A tryptophan on a β-strand sat at the centre of this binding site, with side chains from all three of a nanobody's binding loops (CDRs) gathered around it. The target was a cupin superfamily protein from Gammaproteobacteria, or possibly one domain of it.

Target: MDKILVEHHASPAKLEVIGVYDWPIWTRDVSTFPWHYEKREVCYFLEGEAIVTPDGGEPVTLGRGDFVTFPAGLSCTWDIRAPVRKHYDLG

Starting nanobody: EVQLQASGGGLVQAGGSLRLSCAASRSIFSFYEMGWYRQAPGKQRELVASIFLGGYTYYPDSVKGRFAISRDNAENTVYLQMNSLKPEDTAVYYCNTMAYDGSDFWGQGTQVTVSS

Predicted structure:
């Protein structure tokens, strides 16, 4: 199983080239919920703070400026600590 | 807009079973996730089952092995089969869906009361 990939300071040029800002927006208030990725998801965090813990794995802290890839087949728990806004694309 | 209709609650003795239904006014394939929550008086609402578009299911430890979520695509309905019911399962049960943009829609609740 592939792991969550995080680029903490994604280059603005890279984001423009791949078209991240044209992707749809996902938002969620402070909450905790399970999640399952049937497809790979690529996303870019605009605001917020979340801790994502893969089942049987180590927690990953995510926030503003993070460019993140969630692998297909991942099961995890999201713990949103500050309201999240992110662009997302499903593979 | 999406309308969700939860039904099937009632009074049951401990050890008994109930089957809850949540009918959606639109295709359930319009949602990434559908779930059941419950809330007892004075307690926080808690998730008891989720089903994802591809069929993956999730249950917290408190109900795992006793509750089963399923769906009927032809009827646009999600079910919660509750077995081996305990008095602590007494609550109002709500169904919910989550759209791909993170927004959610809630059904009206149905009361489940488990007597000892």
């Amino acid at each position: 199983m592939d792991k969550i990939l995080v680029e903490h300071h994604a280059s603005p040029a890279k984001l423009e080239v791949i078209g991240v800002y044209d992707w749809p927006i996902w938002t969620r208030d402070v909450s905790t919920f399970p999640w399952h990725y049937e497809k790979r998801e690529v996303c870019y965090f605009l605001e917020g703070e979340a801790i994502v813990t893969p089942d049987g794995g180590e927690p990953v802290t995510l926030g503003r400026g993070d460019f993140v890839t969630f692998p297909a087949g991942l099961s995890c728990t999201w713990d949103i600590r500050a309201p999240v806004r992110k662009h997302y694309d499903l593979g | 807009e999406v309308q969700l209709q939860a039904s099937g609650g009632g009074l049951v003795q401990a050890g008994g079973s109930l089957r809850l239904s949540c009918a959606a006014s639109r295709s359930i394939f319009s949602f990434y996730e559908m779930g059941w929550y419950r809330q007892a008086p004075g307690k926080q609402r808690e998730l008891v089952a989720s089903i994802f578009l591809g069929g993956y299911t999730y249950y917290p430890d408190s109900v795992k092995g006793r509750f089963a979520i399923s769906r009927d695509n032809a009827e646009n309905t999600v079910y919660l089969q509750m077995n081996s019911l305990k008095p602590e399962d007494t609550a109002v049960y709500y169904c919910n869906t989550m759209a791909y943009d993170g927004s959610d829609f809630w059904g009206q609740g149905t009361q489940v009361t488990v007597s000892s």

That tryptophan, Trp35, shared its strand with the target's Pro34 and His36, while Arg28 and Glu38 offered charges nearby. Numbering runs sequentially along each chain, without an antibody scheme. A script made replacements in the best design so far, called the reference. All structures and outcomes here were computed, not measured.

## Design 1: Glu33→Arg and Asp104→Gln

The binder's Glu33, in CDR1, rested on target Trp35, and Asp104, in CDR3, formed a salt bridge with target Arg28. The predicted effect of replacing both was negative. No reliable pose emerged, but losing an acid and adding a positive charge may have been unfavorable near that arginine.

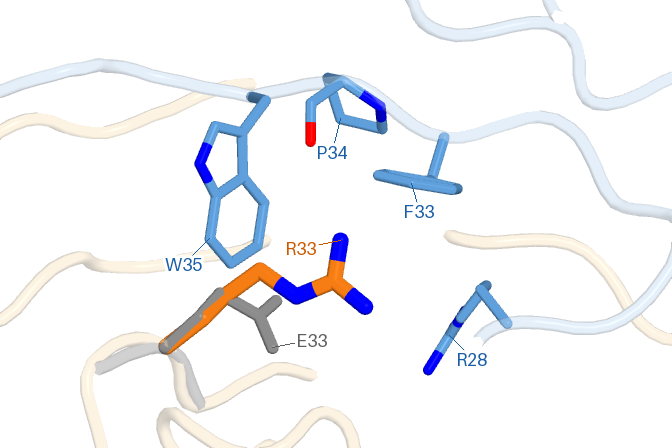
Glu33→Arg overlaid on the reference pose, with the old side chain gray, the new one orange, and target Arg28, Phe33, Pro34 and Trp35 blue. These views use one predicted model apiece and draw its polar contacts as dashes; the text counts only contacts that most of the models share.

## Design 2: Gly54→Ala and Asp104→Gly

Gly54, in CDR2, hydrogen-bonded through its backbone to target Glu38, while Asp104 paired with target Arg28. This design was a poorer predicted binder, and its placement was uncertain. Like the first, it removed the salt-bridging acid, a plausible cause that neither design isolated.

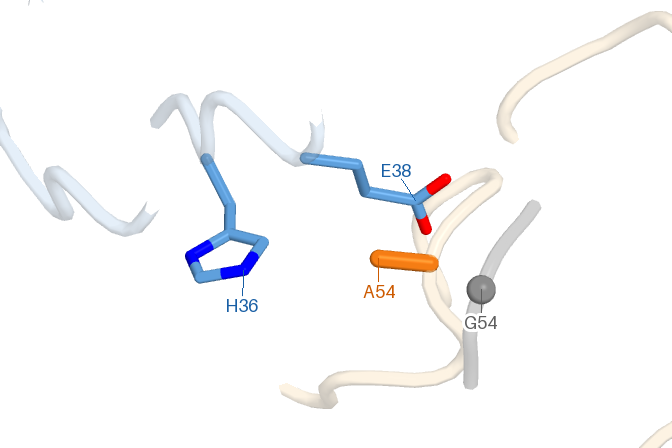
Gly54→Ala overlaid on the reference pose, beside target His36 and Glu38.

## Design 3: Glu33→Val and Ser103→Lys

Glu33 lay against target Trp35, whereas Ser103, in CDR3, had no consistent partner. The pair was predicted to improve binding and became the reference. Val33 still touched the tryptophan, and Lys103 found no lasting contact. A small hydrophobic group may suit the indole ring better than a carboxylate, though either replacement could have contributed.

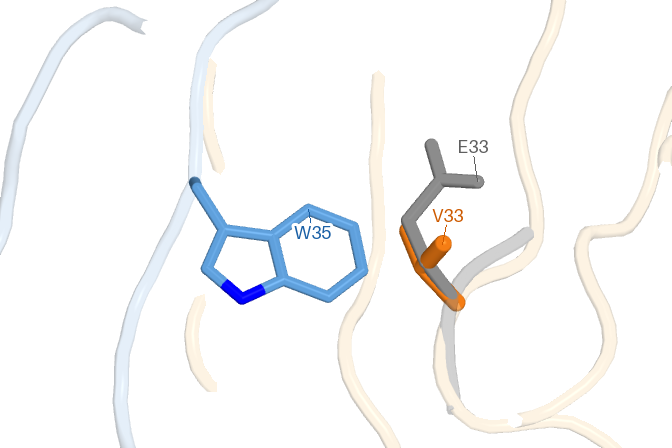
Glu33→Val beside target Trp35.

## Design 4: Tyr56→His and Gly102→Trp

Tyr56, in CDR2, leaned on target His36 and hydrogen-bonded to Ser75. The backbone of Gly102, in CDR3, bonded to target Arg28. By the model, this design was far less likely to bind, and it had no dependable pose. Tryptophan may have crowded the loop, or histidine fallen short of the serine.

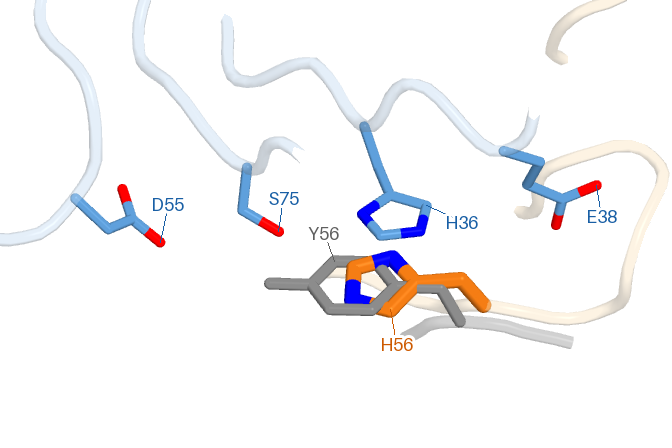
Tyr56→His with target His36, Glu38, Asp55 and Ser75.

## Design 5: Leu53→Arg and Gly54→Asn

In CDR2, Leu53 only grazed target Glu38, the backbone partner of Gly54. Predicted binding was essentially unchanged, so the reference stayed.

Arg53 formed a salt bridge with Glu38, and Asn54 lay against that glutamate while hydrogen-bonding to target His36. Elsewhere, binder Tyr56 gained contacts, Tyr100 switched backbone partners, and Val33 lost touch with target Trp35. Gains and losses may have cancelled.

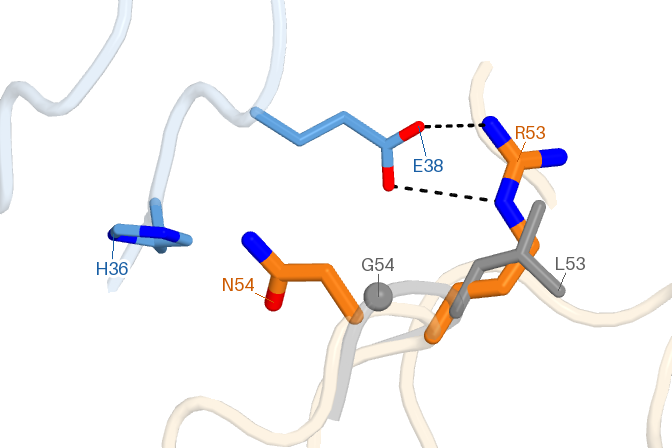
Leu53→Arg and Gly54→Asn with target His36 and Glu38.

## Design 6: Tyr32→Thr and Met98→Tyr

Tyr32, in CDR1, touched target Trp35 and hydrogen-bonded to the His36 backbone. Met98, in CDR3, nestled against target Arg28 and Trp35. The predicted effect was strongly negative, leaving the new contacts uncertain. Threonine probably lacked the tyrosine's reach, and a rigid ring may not have fitted where flexible methionine did.

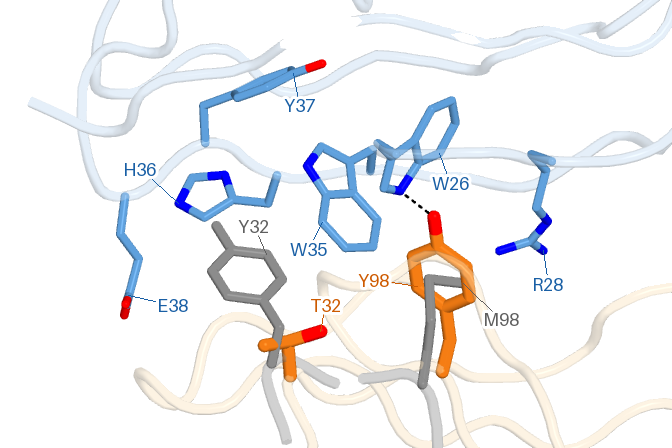
Tyr32→Thr and Met98→Tyr amid target residues including Arg28, Trp35 and His36.

## Design 7: Phe52→Ile and Gly54→Val

Phe52, in CDR2, pressed against target Trp35 and His36, near Gly54's bond to target Glu38. The result was a much poorer predicted binder that could not be placed with confidence. Losing a flat aromatic face could explain this, as could a β-branched valine straining the loop.

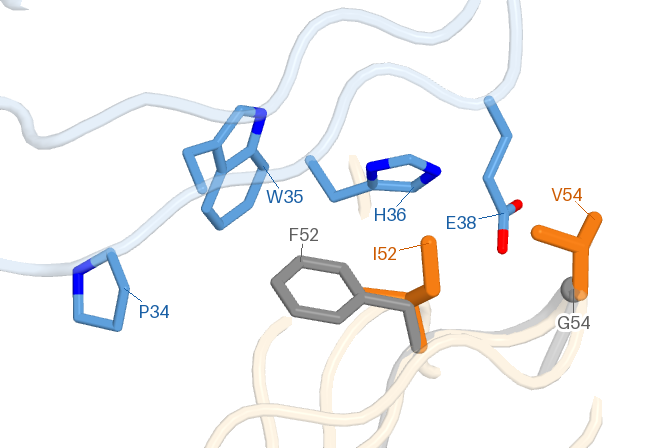
Phe52→Ile and Gly54→Val overlaid on the reference pose, with target Pro34, Trp35, His36 and Glu38.

## Design 8: Gly54→Asn and Ala99→Arg

Gly54 offered target Glu38 only a backbone bond, and Ala99, in CDR3, made no stable contact. This design was a better predicted binder, and both replacements were carried forward.

Asn54 kept the backbone bond, settled against Glu38 and hydrogen-bonded to target His36. Arg99 merely brushed target Trp35, but neighboring Tyr100 moved its backbone bond from target Tyr88 to Trp26, met Trp35 and hydrogen-bonded to Glu41. Either loop might account for the gain, especially as Asn54 had brought no net benefit alongside Arg53.

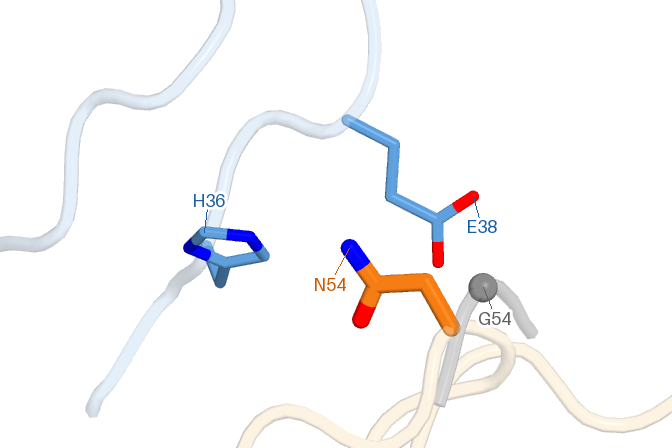
Gly54→Asn beside target His36 and Glu38.

## Design 9: Met98→Gln and Tyr100→Met

Met98 touched target Arg28 and Trp35. Tyr100 lay among target Trp35, Glu41, Tyr88 and Leu90, hydrogen-bonding to the glutamate. Replacing both was predicted to impair binding severely. No trustworthy pose remained, perhaps because glutamine made position 98 too polar or because methionine lacked tyrosine's ring and hydroxyl.

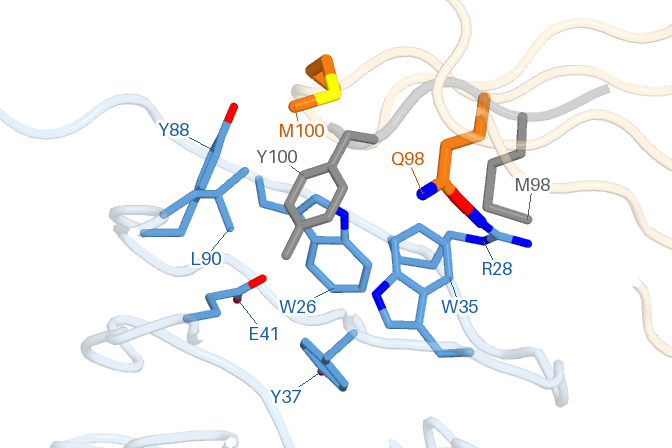
Met98→Gln and Tyr100→Met amid target residues including Arg28, Trp35, Glu41 and Tyr88.

## Design 10: Tyr58→Val

Tyr58, in CDR2, sat against target Pro34. With this single replacement the nanobody was more likely to bind, by the model, and it became the reference. Val58 kept the proline contact, while Met98 gained packing with target Phe33, and Asp104 with target Arg28. The smaller side chain may have let the binder settle closer.

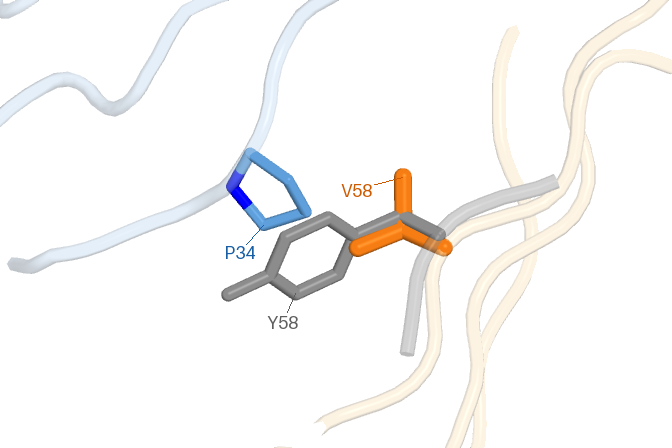
Tyr58→Val beside target Pro34.

## Design 11: Tyr32→Thr and Tyr100→Phe

Tyr32 now touched target Trp35 and Glu38 and bonded to the backbones of His36 and Glu38. Tyr100 bonded to target Glu41 and Trp26. The predicted effect was large and negative.

Thr32 retained only the Trp35 contact, and Phe100 only a backbone bond to target Tyr88. Both positions probably benefited from a hydroxyl held at the end of a ring, though their contributions could not be separated.

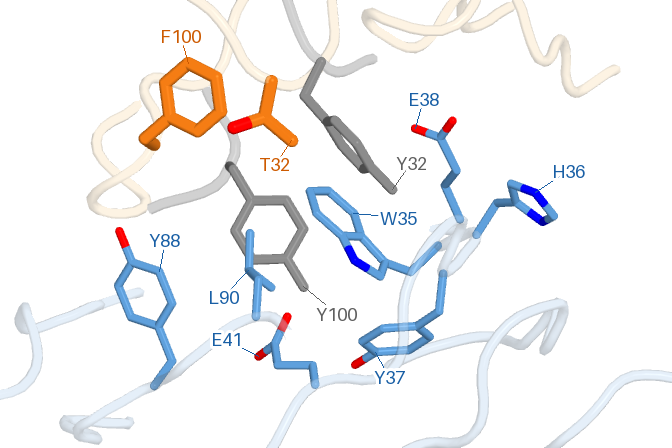
Tyr32→Thr and Tyr100→Phe amid target residues including Trp35, His36, Glu38, Glu41 and Tyr88.

## Design 12: Leu53→Ile

Leu53 made only glancing contact with target Glu38. The predicted effect was neutral, and leucine stayed. Isoleucine hardly reached the glutamate either, suggesting a peripheral position where branching mattered little.

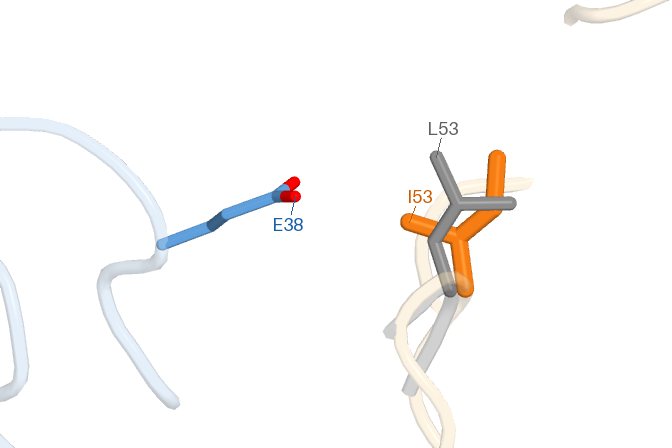
Leu53→Ile beside target Glu38.

## Design 13: Asn54→Ser and Gly102→Ser

Asn54 engaged target His36 and Glu38, and Gly102's backbone bonded to target Arg28. The two serines made a far poorer predicted binder.

Ser54 gained a hydrogen bond to Glu38 but lost the one to His36. Ser102 kept its bond, yet neighboring Asp101 lost its backbone pairing with target Thr27, and Asp104 its packing against Arg28. Even a small side chain at 102 may have disturbed CDR3, although the lost histidine bond could also have mattered.

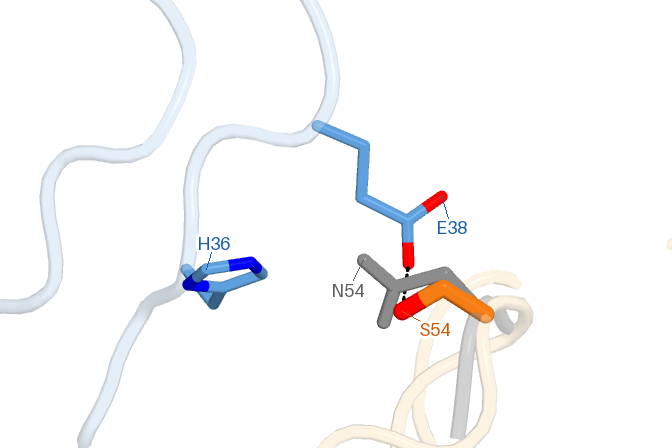
Asn54→Ser with target His36 and Glu38.

## Design 14: Tyr32→Trp and Phe52→Tyr

The binder's Tyr32 and Phe52 both contacted target Trp35 and His36. Enlarging them was predicted to impair binding greatly, and no convincing pose was found. Aromatic character alone was apparently insufficient, perhaps because space around the target's tryptophan was tight.

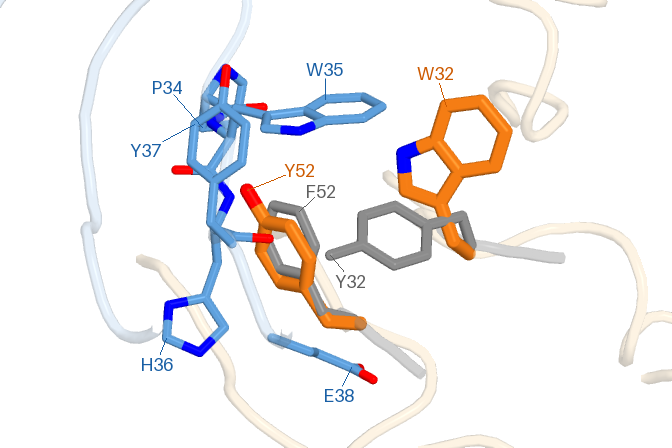
Tyr32→Trp and Phe52→Tyr overlaid on the reference pose, with target Pro34 through Glu38.

## Design 15: Tyr56→Ser and Gly102→Val

Tyr56 lay against target His36 and Ser75, hydrogen-bonding to the latter, while Gly102 bonded to target Arg28. The model rated this design much less likely to bind and left its position unresolved. Serine may have left a gap where the ring had been, or valine may have distorted CDR3.

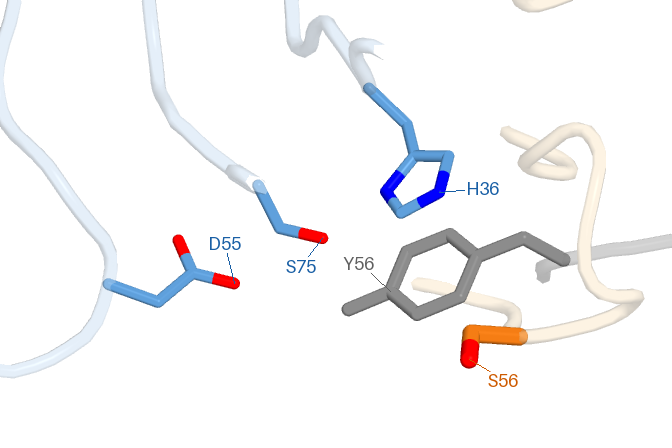
Tyr56→Ser with target His36, Asp55 and Ser75.

## Design 16: Tyr100→Pro

Tyr100 contacted target Trp35, Glu41, Tyr88 and Leu90, and its backbone bonded to Trp26. Proline alone had a strongly negative predicted effect, with no reliable pose. It removes the ring, hydroxyl and backbone NH while restricting the loop's shape, any of which could have been costly.

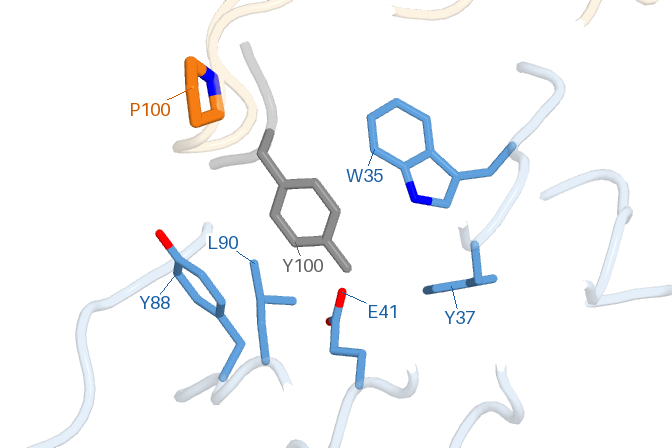
Tyr100→Pro with target Trp35, Tyr37, Glu41, Tyr88 and Leu90.

## What the predictions favor

Design 10 was the best overall, carrying Glu33→Val, Gly54→Asn, Tyr58→Val, Ala99→Arg and Ser103→Lys. It was a far better predicted binder than the starting nanobody, though its interface was modelled with only moderate confidence.

Final nanobody: EVQLQASGGGLVQAGGSLRLSCAASRSIFSFYVMGWYRQAPGKQRELVASIFLNGYTVYPDSVKGRFAISRDNAENTVYLQMNSLKPEDTAVYYCNTMRYDGKDFWGQGTQVTVSS

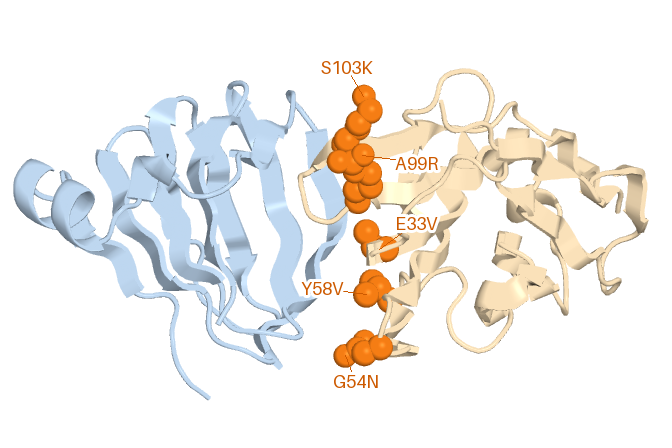
The final complex, with the target pale blue, the binder pale orange and the side chains that differ from the start as orange spheres.

The predictions favor surrounding the target's Trp35 with closely fitted aromatic and hydrophobic side chains: Tyr32, Val33, Phe52, Met98 and Tyr100. Against target Pro34, which framework Leu47 also touches, they prefer a compact valine to tyrosine at binder position 58. Of these positions, only 58 and 100 were tested singly.

Around that core, the favored binder supplies polar partners: Tyr32 for the target's backbone, Asn54 for its His36 and Glu38, Tyr56 for its Ser75, Tyr100 for its Glu41, and an acid at 104 for its Arg28. Binder position 53 appears tolerant. The predictions argue against proline at 100 and, from paired replacements, against resizing the core aromatics, stripping the hydrogen-bonding tyrosines, removing the acid at 104, or adding any side chain to Gly102, where CDR3 meets the target through its backbone.